# Binder substitutions at a two-arginine helical site

An arginine in a helix of the target, joined by a second arginine from a loop, gave this binding site its most distinctive feature: positive charge bordering a largely greasy surface. The target was a DUF2867 domain-containing protein from Alphaproteobacteria, possibly a single domain of a longer chain. The binder was a minibinder of 63 residues. Both the structures and the outcomes below were computed; a structure prediction model's judgement of the interface, not an assay, decided how each variant fared.

Target sequence: MSKVQVLQRPPRKAQILGPVETLSYFDVRALPISRDLTAMQAWNIVMSRPLPGLALAFKIRDAVSSLFGVKKIGGFARSSGKEPVVGEKLDFFLIEGVSQDALILTERDRHLDVMTSITTTDGFLAITSSVVTHNLFGKLYMIPVGIAHKVIVTLMLARVSIALNTPSETLPSR

Starting binder sequence: MSSFEEFDEKVEKFLDKILDSDNFDESVEEEVFNIFLEAFFAELKGGDGSEIFYRKLRRLLNR

Predicted complex (target, then binder):
């Protein structure tokens, strides 16, 4: 039985937006994995279907942004056979780094910067999240969103746990 | 505001139980998050959001 663990420090190859004491939000959750899994494979499992909290968060953010005429983009990527490339978008995130066991994603705007590191080092799938806020609105926004984020990341890790505890043919074949 | 800090801590504790449950699967993901939203808004209104989260999550997972 796999159990999600909260870690105090980023695992190997994870990146964060700066020293922990300078972040408005910092969270590391890890799931022990019993077999080899690339960071990209883990992300594909996580994003194989819409996450309920993520869709709502983007709807709220899009609604606020539409008051200022910003176009919204729903994340979807046709995966199979498409290699991730640094500098391109994966769903709606910018790929900052990619290797077998690390995927570094960012989203930046006028209120806050978000970095999400997905790593599969040392027998753990870990999602490391860091946020730097740029104004008071960003700081206040992160109070409720930080709590919601913990639920969402736990659901992300649960998806991978379920996929790994089912026969191997259930992993995305794309 | 220690009430949101306490809510955060209790949500964290109950999240640890999600992966331990034999009754958790993909079909209940949306309801887990909806229960969280209900709990969160109850906390905003001065209620006990963590009690709602625990009670409804336990019922959903049959614990």
């Amino acid at each position: 039985m796999s159990k999600v663990q909260v870690l105090q420090r980023p695992p190997r190859k994870a990146q964060i937006l700066g020293p922990v004491e300078t972040l408005s939000y910092f969270d590391v959750r890890a799931l022990p994995i019993s077999r080899d899994l690339t960071a990209m494979q883990a992300w594909n499992i996580v994003m194989s279907r819409p996450l309920p909290g993520l869709a709502l968060a983007f709807k709220i953010r899009d609604a606020v942004s539409s008051l200022f005429g910003v176009k919204k983009i729903g994340g979807f990527a046709r995966s199979s056979g498409k290699e991730p490339v640094v500098g391109e978008k994966l769903d709606f995130f910018l790929i900052e780094g990619v290797s077998q066991d690390a995927l570094i994603l960012t989203e930046r705007d006028r209120h806050l910067d978000v970095m999400t590191s997905i790593t599969t080092t040392d027998g753990f799938l870990a999602i490391t999240s860091s946020v730097v806020t740029h104004n008071l609105f960003g700081k206040l926004y992160m109070i409720p969103v930080g709590i919601a984020h913990k639920v969402i990341v736990t659901l992300m890790l649960a998806r991978v746990s379920i996929a790994l505890n089912t026969p191997s043919e259930t992993l995305p074949s794309r | 505001m220690s009430s949101f800090e306490e809510f955060d801590e209790k949500v964290e504790k109950f999240l640890d139980k999600i992966l331990d449950s034999d009754n958790f699967d993909e079909s209940v993901e949306e309801e887990v998050f909806n229960i969280f939203l209900e709990a969160f808004f109850a906390e905003l209104k001065g209620g006990d959001g963590s009690e709602i989260f625990y009670r409804k999550l336990r019922r959903l997972l049959n614990r």

The arginines were Arg159 and Arg49 of the target, and in the starting model the binder's Glu29 formed salt bridges with both. Binder helix 1 contributed Asp8, paired with target Lys150, and Glu12, paired with target Arg29. Between these charged contacts, binder residues Phe7, Leu15, Leu19, Phe24, Phe33 and Phe36 covered target residues that included Ile147, Val151, Leu155 and Ile162. Each variant was compared with the working design, meaning the best sequence found up to that point.

## Glutamate 29 to lysine with phenylalanine 33 to tryptophan

This double variant was built from the starting design. Toward the target, it was predicted to be much the weaker binder, so the working design stood. Glu29, in binder helix 2, had bridged target Arg49 and Arg159, while Phe33 had lain against target Pro52, Gly53 and Ile152. The model could not place either new side chain reliably. Lysine probably suited position 29 poorly because it set positive charge before two arginines; the share owed to tryptophan could not be separated.

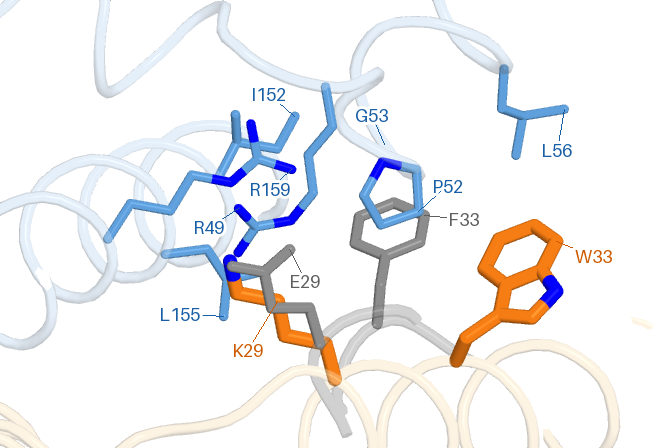
Close-up of glutamate 29 to lysine and phenylalanine 33 to tryptophan, laid onto the earlier design's pose, with old side chains gray, new ones orange and target residues, including Arg49, Pro52 and Arg159, blue. Only one of the repeated predictions is pictured each time, with dashes for its possible hydrogen bonds; the text follows the consensus of the predictions, so the two can differ.

## Phenylalanine 4 to glutamine

By the model's reckoning, the phenylalanine 4 to glutamine variant was a weaker binder than the working design, which was kept. Phe4, near the start of binder helix 1, had made only marginal contact with target Ile147. Gln4 rested on target Ile143 instead. Elsewhere, binder Asp20 gained a salt bridge with target Lys3, but Asp8 lost its packing on Ile147 and Leu37 its packing on target Leu56. A polar amide was perhaps a poor match for a patch lined with isoleucine.

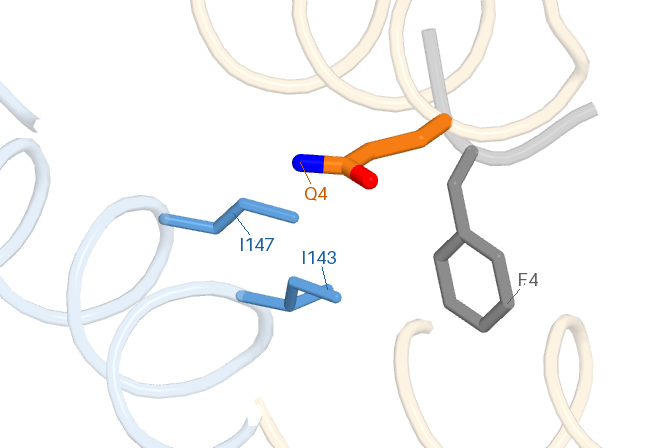
Close-up of phenylalanine 4 to glutamine, with target residues Ile143 and Ile147.

## Glutamate 29 to arginine with leucine 37 to alanine

Per the model, glutamate 29 to arginine with leucine 37 to alanine probably lowered affinity for the target, and by a large margin. The working design was unchanged. The substitutions removed the acid that had paired with target Arg49 and Arg159, and trimmed the binder leucine that had packed on target Leu56. Neither replacement had a dependable modelled position. Repulsion between like charges at position 29 may have contributed, though the loss of greasy surface at position 37 was tested in the same variant.

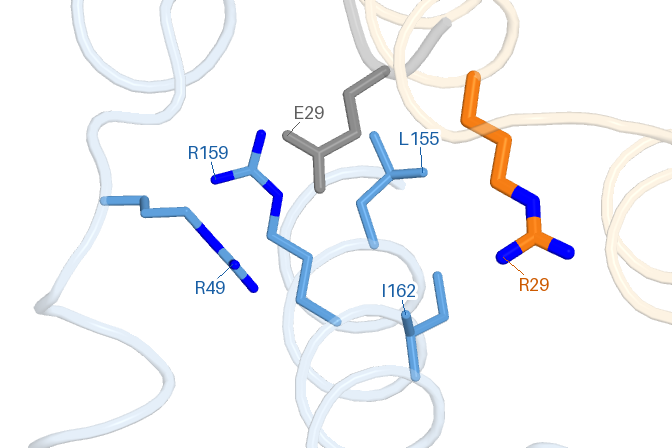
Close-up of glutamate 29 to arginine, with target residues Arg49, Leu155, Arg159 and Ile162.

## Valine 32 to tyrosine

It would seem that valine 32 to tyrosine left predicted affinity for the target lower, and the substitution was not carried forward. Val32, in binder helix 2, had packed on target Leu155; Tyr32 held no lasting contact with the target. Binder Val11 gained packing on target Ile147 and Glu29 on target Pro52, without making up the difference. The likeliest reading is that the larger, more polar side chain did not fit where the compact valine had.

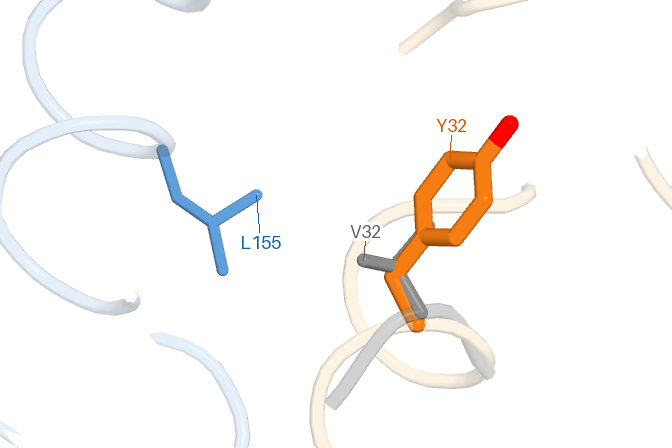
Close-up of valine 32 to tyrosine, with target residue Leu155.

## Leucine 15 to tryptophan with leucine 37 to phenylalanine

This variant, too, was built from the working design, and toward the target it was predicted to be far the weaker binder. Neither substitution was kept. Leu15, in binder helix 1, had packed on target Lys150, Val151 and Thr154, and Leu37, in helix 2, on target Leu56. Both aromatic replacements lacked a trustworthy placement. Both were also much bulkier than leucine, which may have been the difficulty, but the pair could not be told apart.

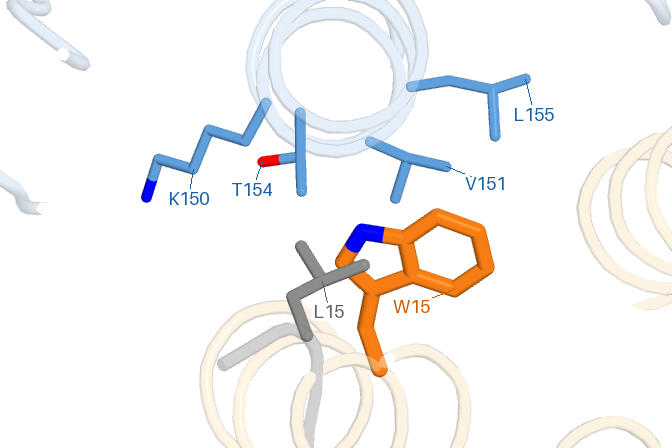
Close-up of leucine 15 to tryptophan, with target residues Lys150, Val151, Thr154 and Leu155.

## Leucine 37 to proline

By the model's reckoning, the leucine 37 to proline variant was a much weaker binder than the working design, which remained in place. The local contact survived, since Pro37 still packed on target Leu56. Binder Asp20 even gained a salt bridge with target Lys3, while Phe40 and Phe41 reached target Ile60 and Lys59; Leu15 lost its contact with target Lys150. The contacts alone did not account for so large a drop. Proline commonly disrupts helices, and position 37 lay within one, so damage to the binder's own fold was a plausible cause.

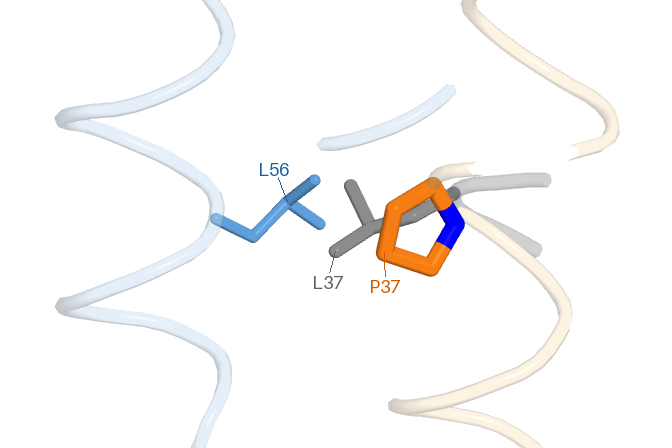
Close-up of leucine 37 to proline, the old binder laid onto the new pose, with target residue Leu56.

## Aspartate 20 to tyrosine with glutamate 29 to lysine

Per the model, aspartate 20 to tyrosine with glutamate 29 to lysine probably lowered affinity for the target severely. The working design was retained. Asp20, toward the end of binder helix 1, had only grazed target Met1, Ser2 and Lys3, whereas Glu29 had held both target arginines. Neither Tyr20 nor Lys29 was placed with confidence. The reversed charge at position 29 was again a reasonable suspect, with tyrosine's part unresolved.

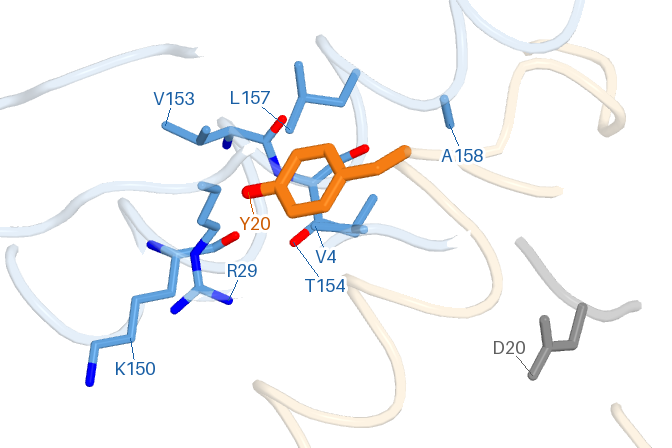
Close-up of aspartate 20 to tyrosine, laid onto the earlier design's pose, with target residues including Val4, Arg29, Lys150 and Thr154.

## Glutamate 26 to proline with glutamate 29 to aspartate

It would seem that glutamate 26 to proline with glutamate 29 to aspartate left predicted affinity for the target far lower, and neither substitution was adopted. Glu26 had packed on target Arg49; Pro26 moved to target Ile162. Asp29 kept the salt bridge with target Arg159 but lost the one with Arg49. Several contacts appeared elsewhere, including a salt bridge from binder Asp20 to target Lys3, while Leu15 lost target Lys150. Aspartate's shorter side chain may have been unable to serve both arginines, though proline in helix 2 could equally have done the harm.

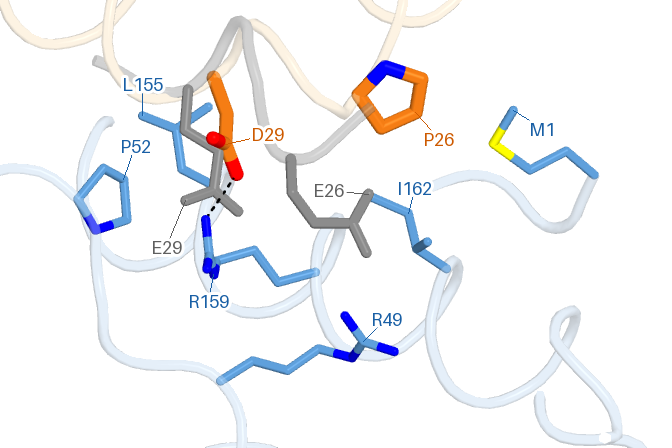
Close-up of glutamate 26 to proline and glutamate 29 to aspartate, with target residues including Arg49, Pro52, Arg159 and Ile162.

## Aspartate 16 to leucine with phenylalanine 40 to leucine

The double-leucine variant was built from the working design. Toward the target, it was predicted to be the stronger binder, and it became the new working design. Asp16, in binder helix 1, had scarcely met target Val4; Leu16 packed on it. Leu40, in helix 2, kept only a faint contact with target Pro144, where Phe40 had packed, and binder Leu15 lost target Lys150. Replacing a charged side chain with a greasy one beside valine offered a likely reason, although the two substitutions were not tested separately.

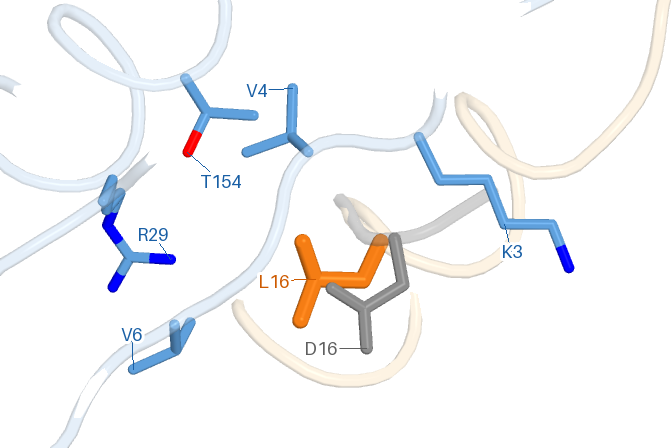
Close-up of aspartate 16 to leucine, with target residues Lys3, Val4, Val6, Arg29 and Thr154.

## Leucine 19 to valine

By the model's reckoning, the leucine 19 to valine variant was a stronger binder than the working design, and it took over that role. Leu19, in binder helix 1, had packed on target Thr154 and Ala158. Val19 preserved both contacts, and its backbone gained a hydrogen bond to target Ser2. Binder Glu26 lost its packing on target Ile162. The smaller side chain perhaps let the chains sit closer near Ser2 without giving up greasy contact.

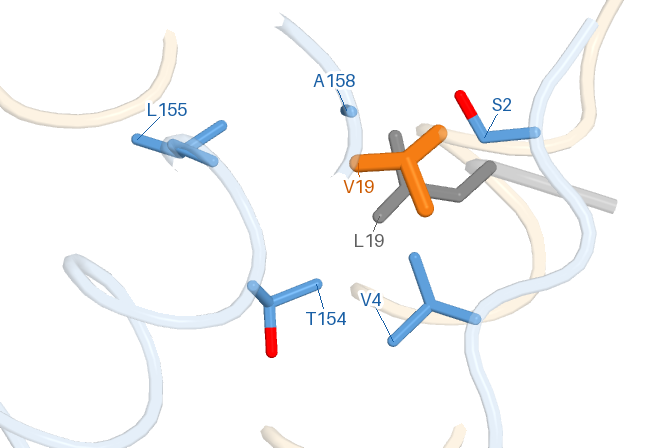
Close-up of leucine 19 to valine, with target residues Ser2, Val4, Thr154, Leu155 and Ala158.

## Glutamate 26 to threonine with glutamate 29 to tyrosine

Per the model, glutamate 26 to threonine with glutamate 29 to tyrosine probably lowered affinity for the target, so the working design held. By this stage both binder glutamates formed salt bridges with target Arg49, and Glu29 also paired with Arg159. Thr26 packed on target Ile162 and Tyr29 on Arg159, while binder Phe33 lost target Pro52. Two neutral side chains had replaced two acids facing arginines, and the lost charge pairing probably mattered.

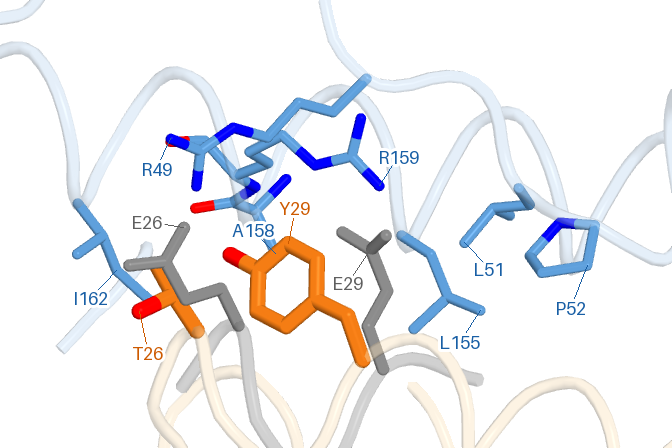
Close-up of glutamate 26 to threonine and glutamate 29 to tyrosine, with target residues including Arg49, Pro52, Arg159 and Ile162.

## Glutamate 26 to tryptophan

It would seem that glutamate 26 to tryptophan left predicted affinity for the target lower, and the substitution was dropped. Trp26 still packed on target Arg49 but could not form the salt bridge that Glu26 had made. Binder Glu29 lost its own bridge to Arg49 as well. An uncharged aromatic ring was probably a poor exchange for an acid here.

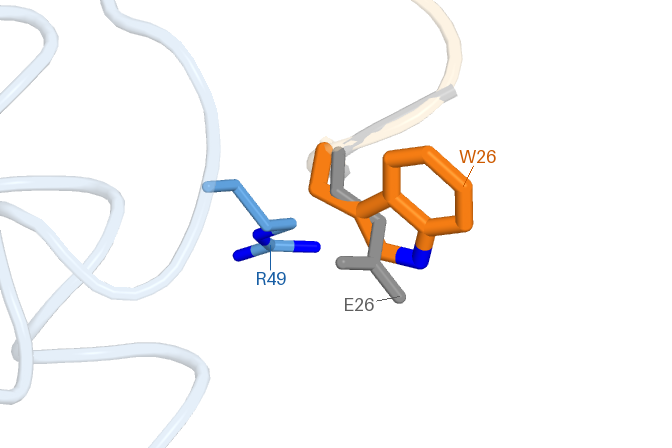
Close-up of glutamate 26 to tryptophan, with target residue Arg49.

## Phenylalanine 4 to leucine with glutamate 12 to aspartate

This variant was built from the working design. Toward the target, it was predicted to be the stronger binder, and both substitutions were carried forward. Phe4 had by then packed on target Ile143, Pro144 and Ile147; Leu4 kept only Ile147. Asp12 maintained the salt bridge with target Arg29 that Glu12 had formed. Greasy character at position 4 and negative charge at position 12 were both conserved, but the contacts did not explain the gain or show which substitution brought it.

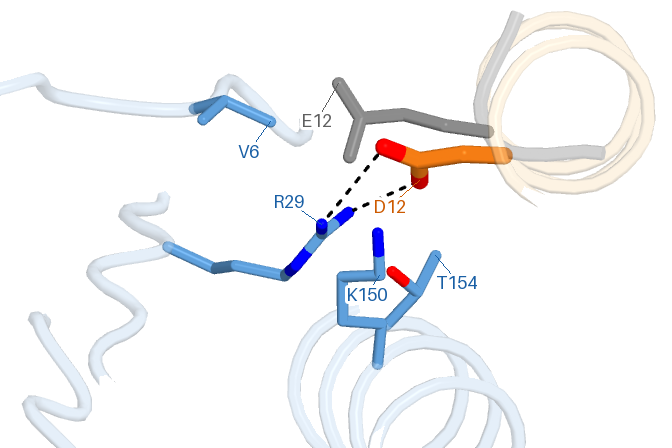
Close-up of glutamate 12 to aspartate, with target residues Val6, Arg29, Lys150 and Thr154.

## Aspartate 20 to alanine with leucine 40 to phenylalanine

By the model's reckoning, the aspartate 20 to alanine, leucine 40 to phenylalanine variant was about as good a binder as the working design, which was left as it was. Ala20 lost the salt bridge with target Lys3 and only brushed Met1 and Lys3. Phe40 packed on target Pro144 and Ile147, which Leu40 had touched lightly. A small loss and a small gain may have cancelled, or neither may have counted for much.

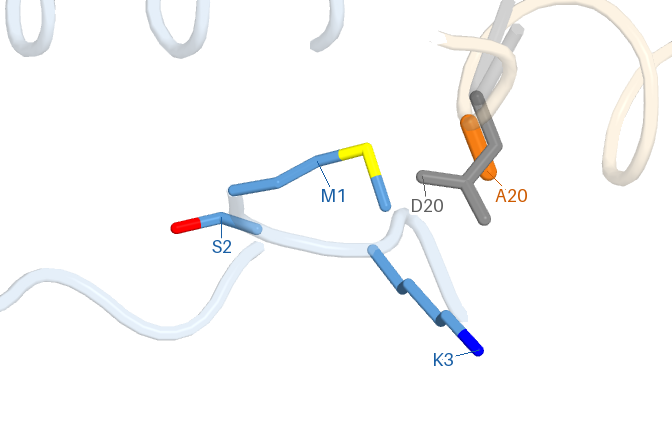
Close-up of aspartate 20 to alanine, with target residues Met1, Ser2 and Lys3.

## Aspartate 20 to glutamate with phenylalanine 24 to tyrosine

Per the model, aspartate 20 to glutamate with phenylalanine 24 to tyrosine probably did not alter affinity for the target appreciably. The working design stayed. Glu20 packed on target Lys3 without the former salt bridge, and Tyr24, in the loop between helices, kept Phe24's contacts with target Leu155 and Ile162. Binder Glu26 and Glu29 gained packing on target Arg49 and Arg159. Tyrosine's retained aromatic ring probably explained the preserved contacts at position 24.

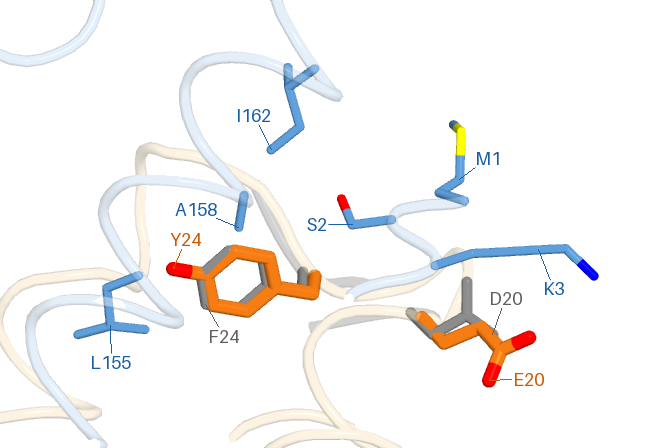
Close-up of aspartate 20 to glutamate and phenylalanine 24 to tyrosine, with target residues including Met1, Lys3, Leu155 and Ile162.

## Aspartate 22 to glutamate with isoleucine 52 to leucine

It would seem that aspartate 22 to glutamate with isoleucine 52 to leucine left predicted affinity for the target roughly where it was, and the working design was not replaced. Position 22, in a binder loop, and position 52, in helix 3, had no stable target contact before or after. Binder Glu30 gained packing on target Pro52. Both substitutions also preserved chemical character, so a small effect was unsurprising.

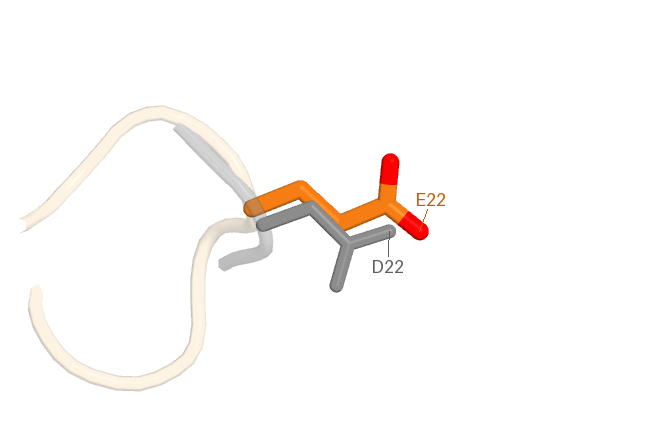
Close-up of aspartate 22 to glutamate, with no target residue close enough to be drawn.

## The final design

The best design overall was the one that had gained leucine 4, aspartate 12, leucine 16, valine 19 and leucine 40. It was predicted to bind far better than the starting design, with a confidently modelled interface.

Final binder sequence: MSSLEEFDEKVDKFLLKIVDSDNFDESVEEEVFNIFLEALFAELKGGDGSEIFYRKLRRLLNR

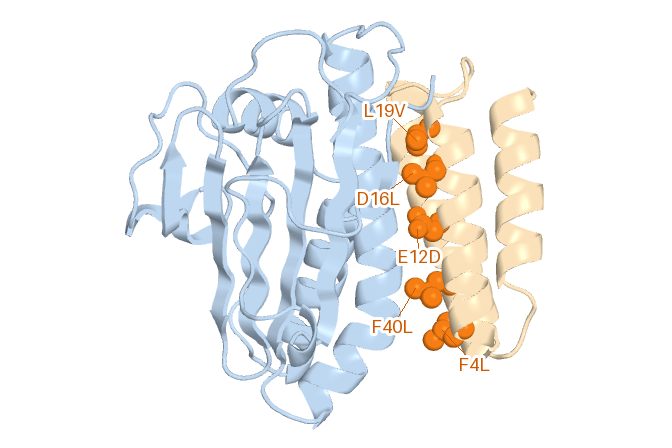
The whole final complex, target pale blue and binder pale orange, with side chains that differ from the start as orange spheres.

## What this target wanted from a binder

The predictions favored acids opposite the target's basic residues. Glutamate at position 29 faced Arg49 and Arg159, and lysine, arginine, aspartate and tyrosine all accompanied losses there, though always alongside another substitution. Glutamate was also favored at position 26, where tryptophan alone was worse. Aspartate served at position 12 against Arg29, and Asp8 paired with Lys150. Position 20 seemed more tolerant: alanine and glutamate both appeared in variants that matched the working design.

Between the charges, the predictions favored fitted greasy side chains: leucine at positions 4, 15 and 16, valine at 19 and 32, and phenylalanine at 7, 33 and 36. Position 24 appeared to accept either phenylalanine or tyrosine, and position 40 either leucine or phenylalanine, with the caveat that these were tested in pairs. Leucine 37 was best left alone, since every variant that changed it fell far behind.

The features to avoid were positive charge facing the arginines, proline within helix 2, glutamine at position 4 and tyrosine at position 32. Whether these preferences hold for real binding remained untested.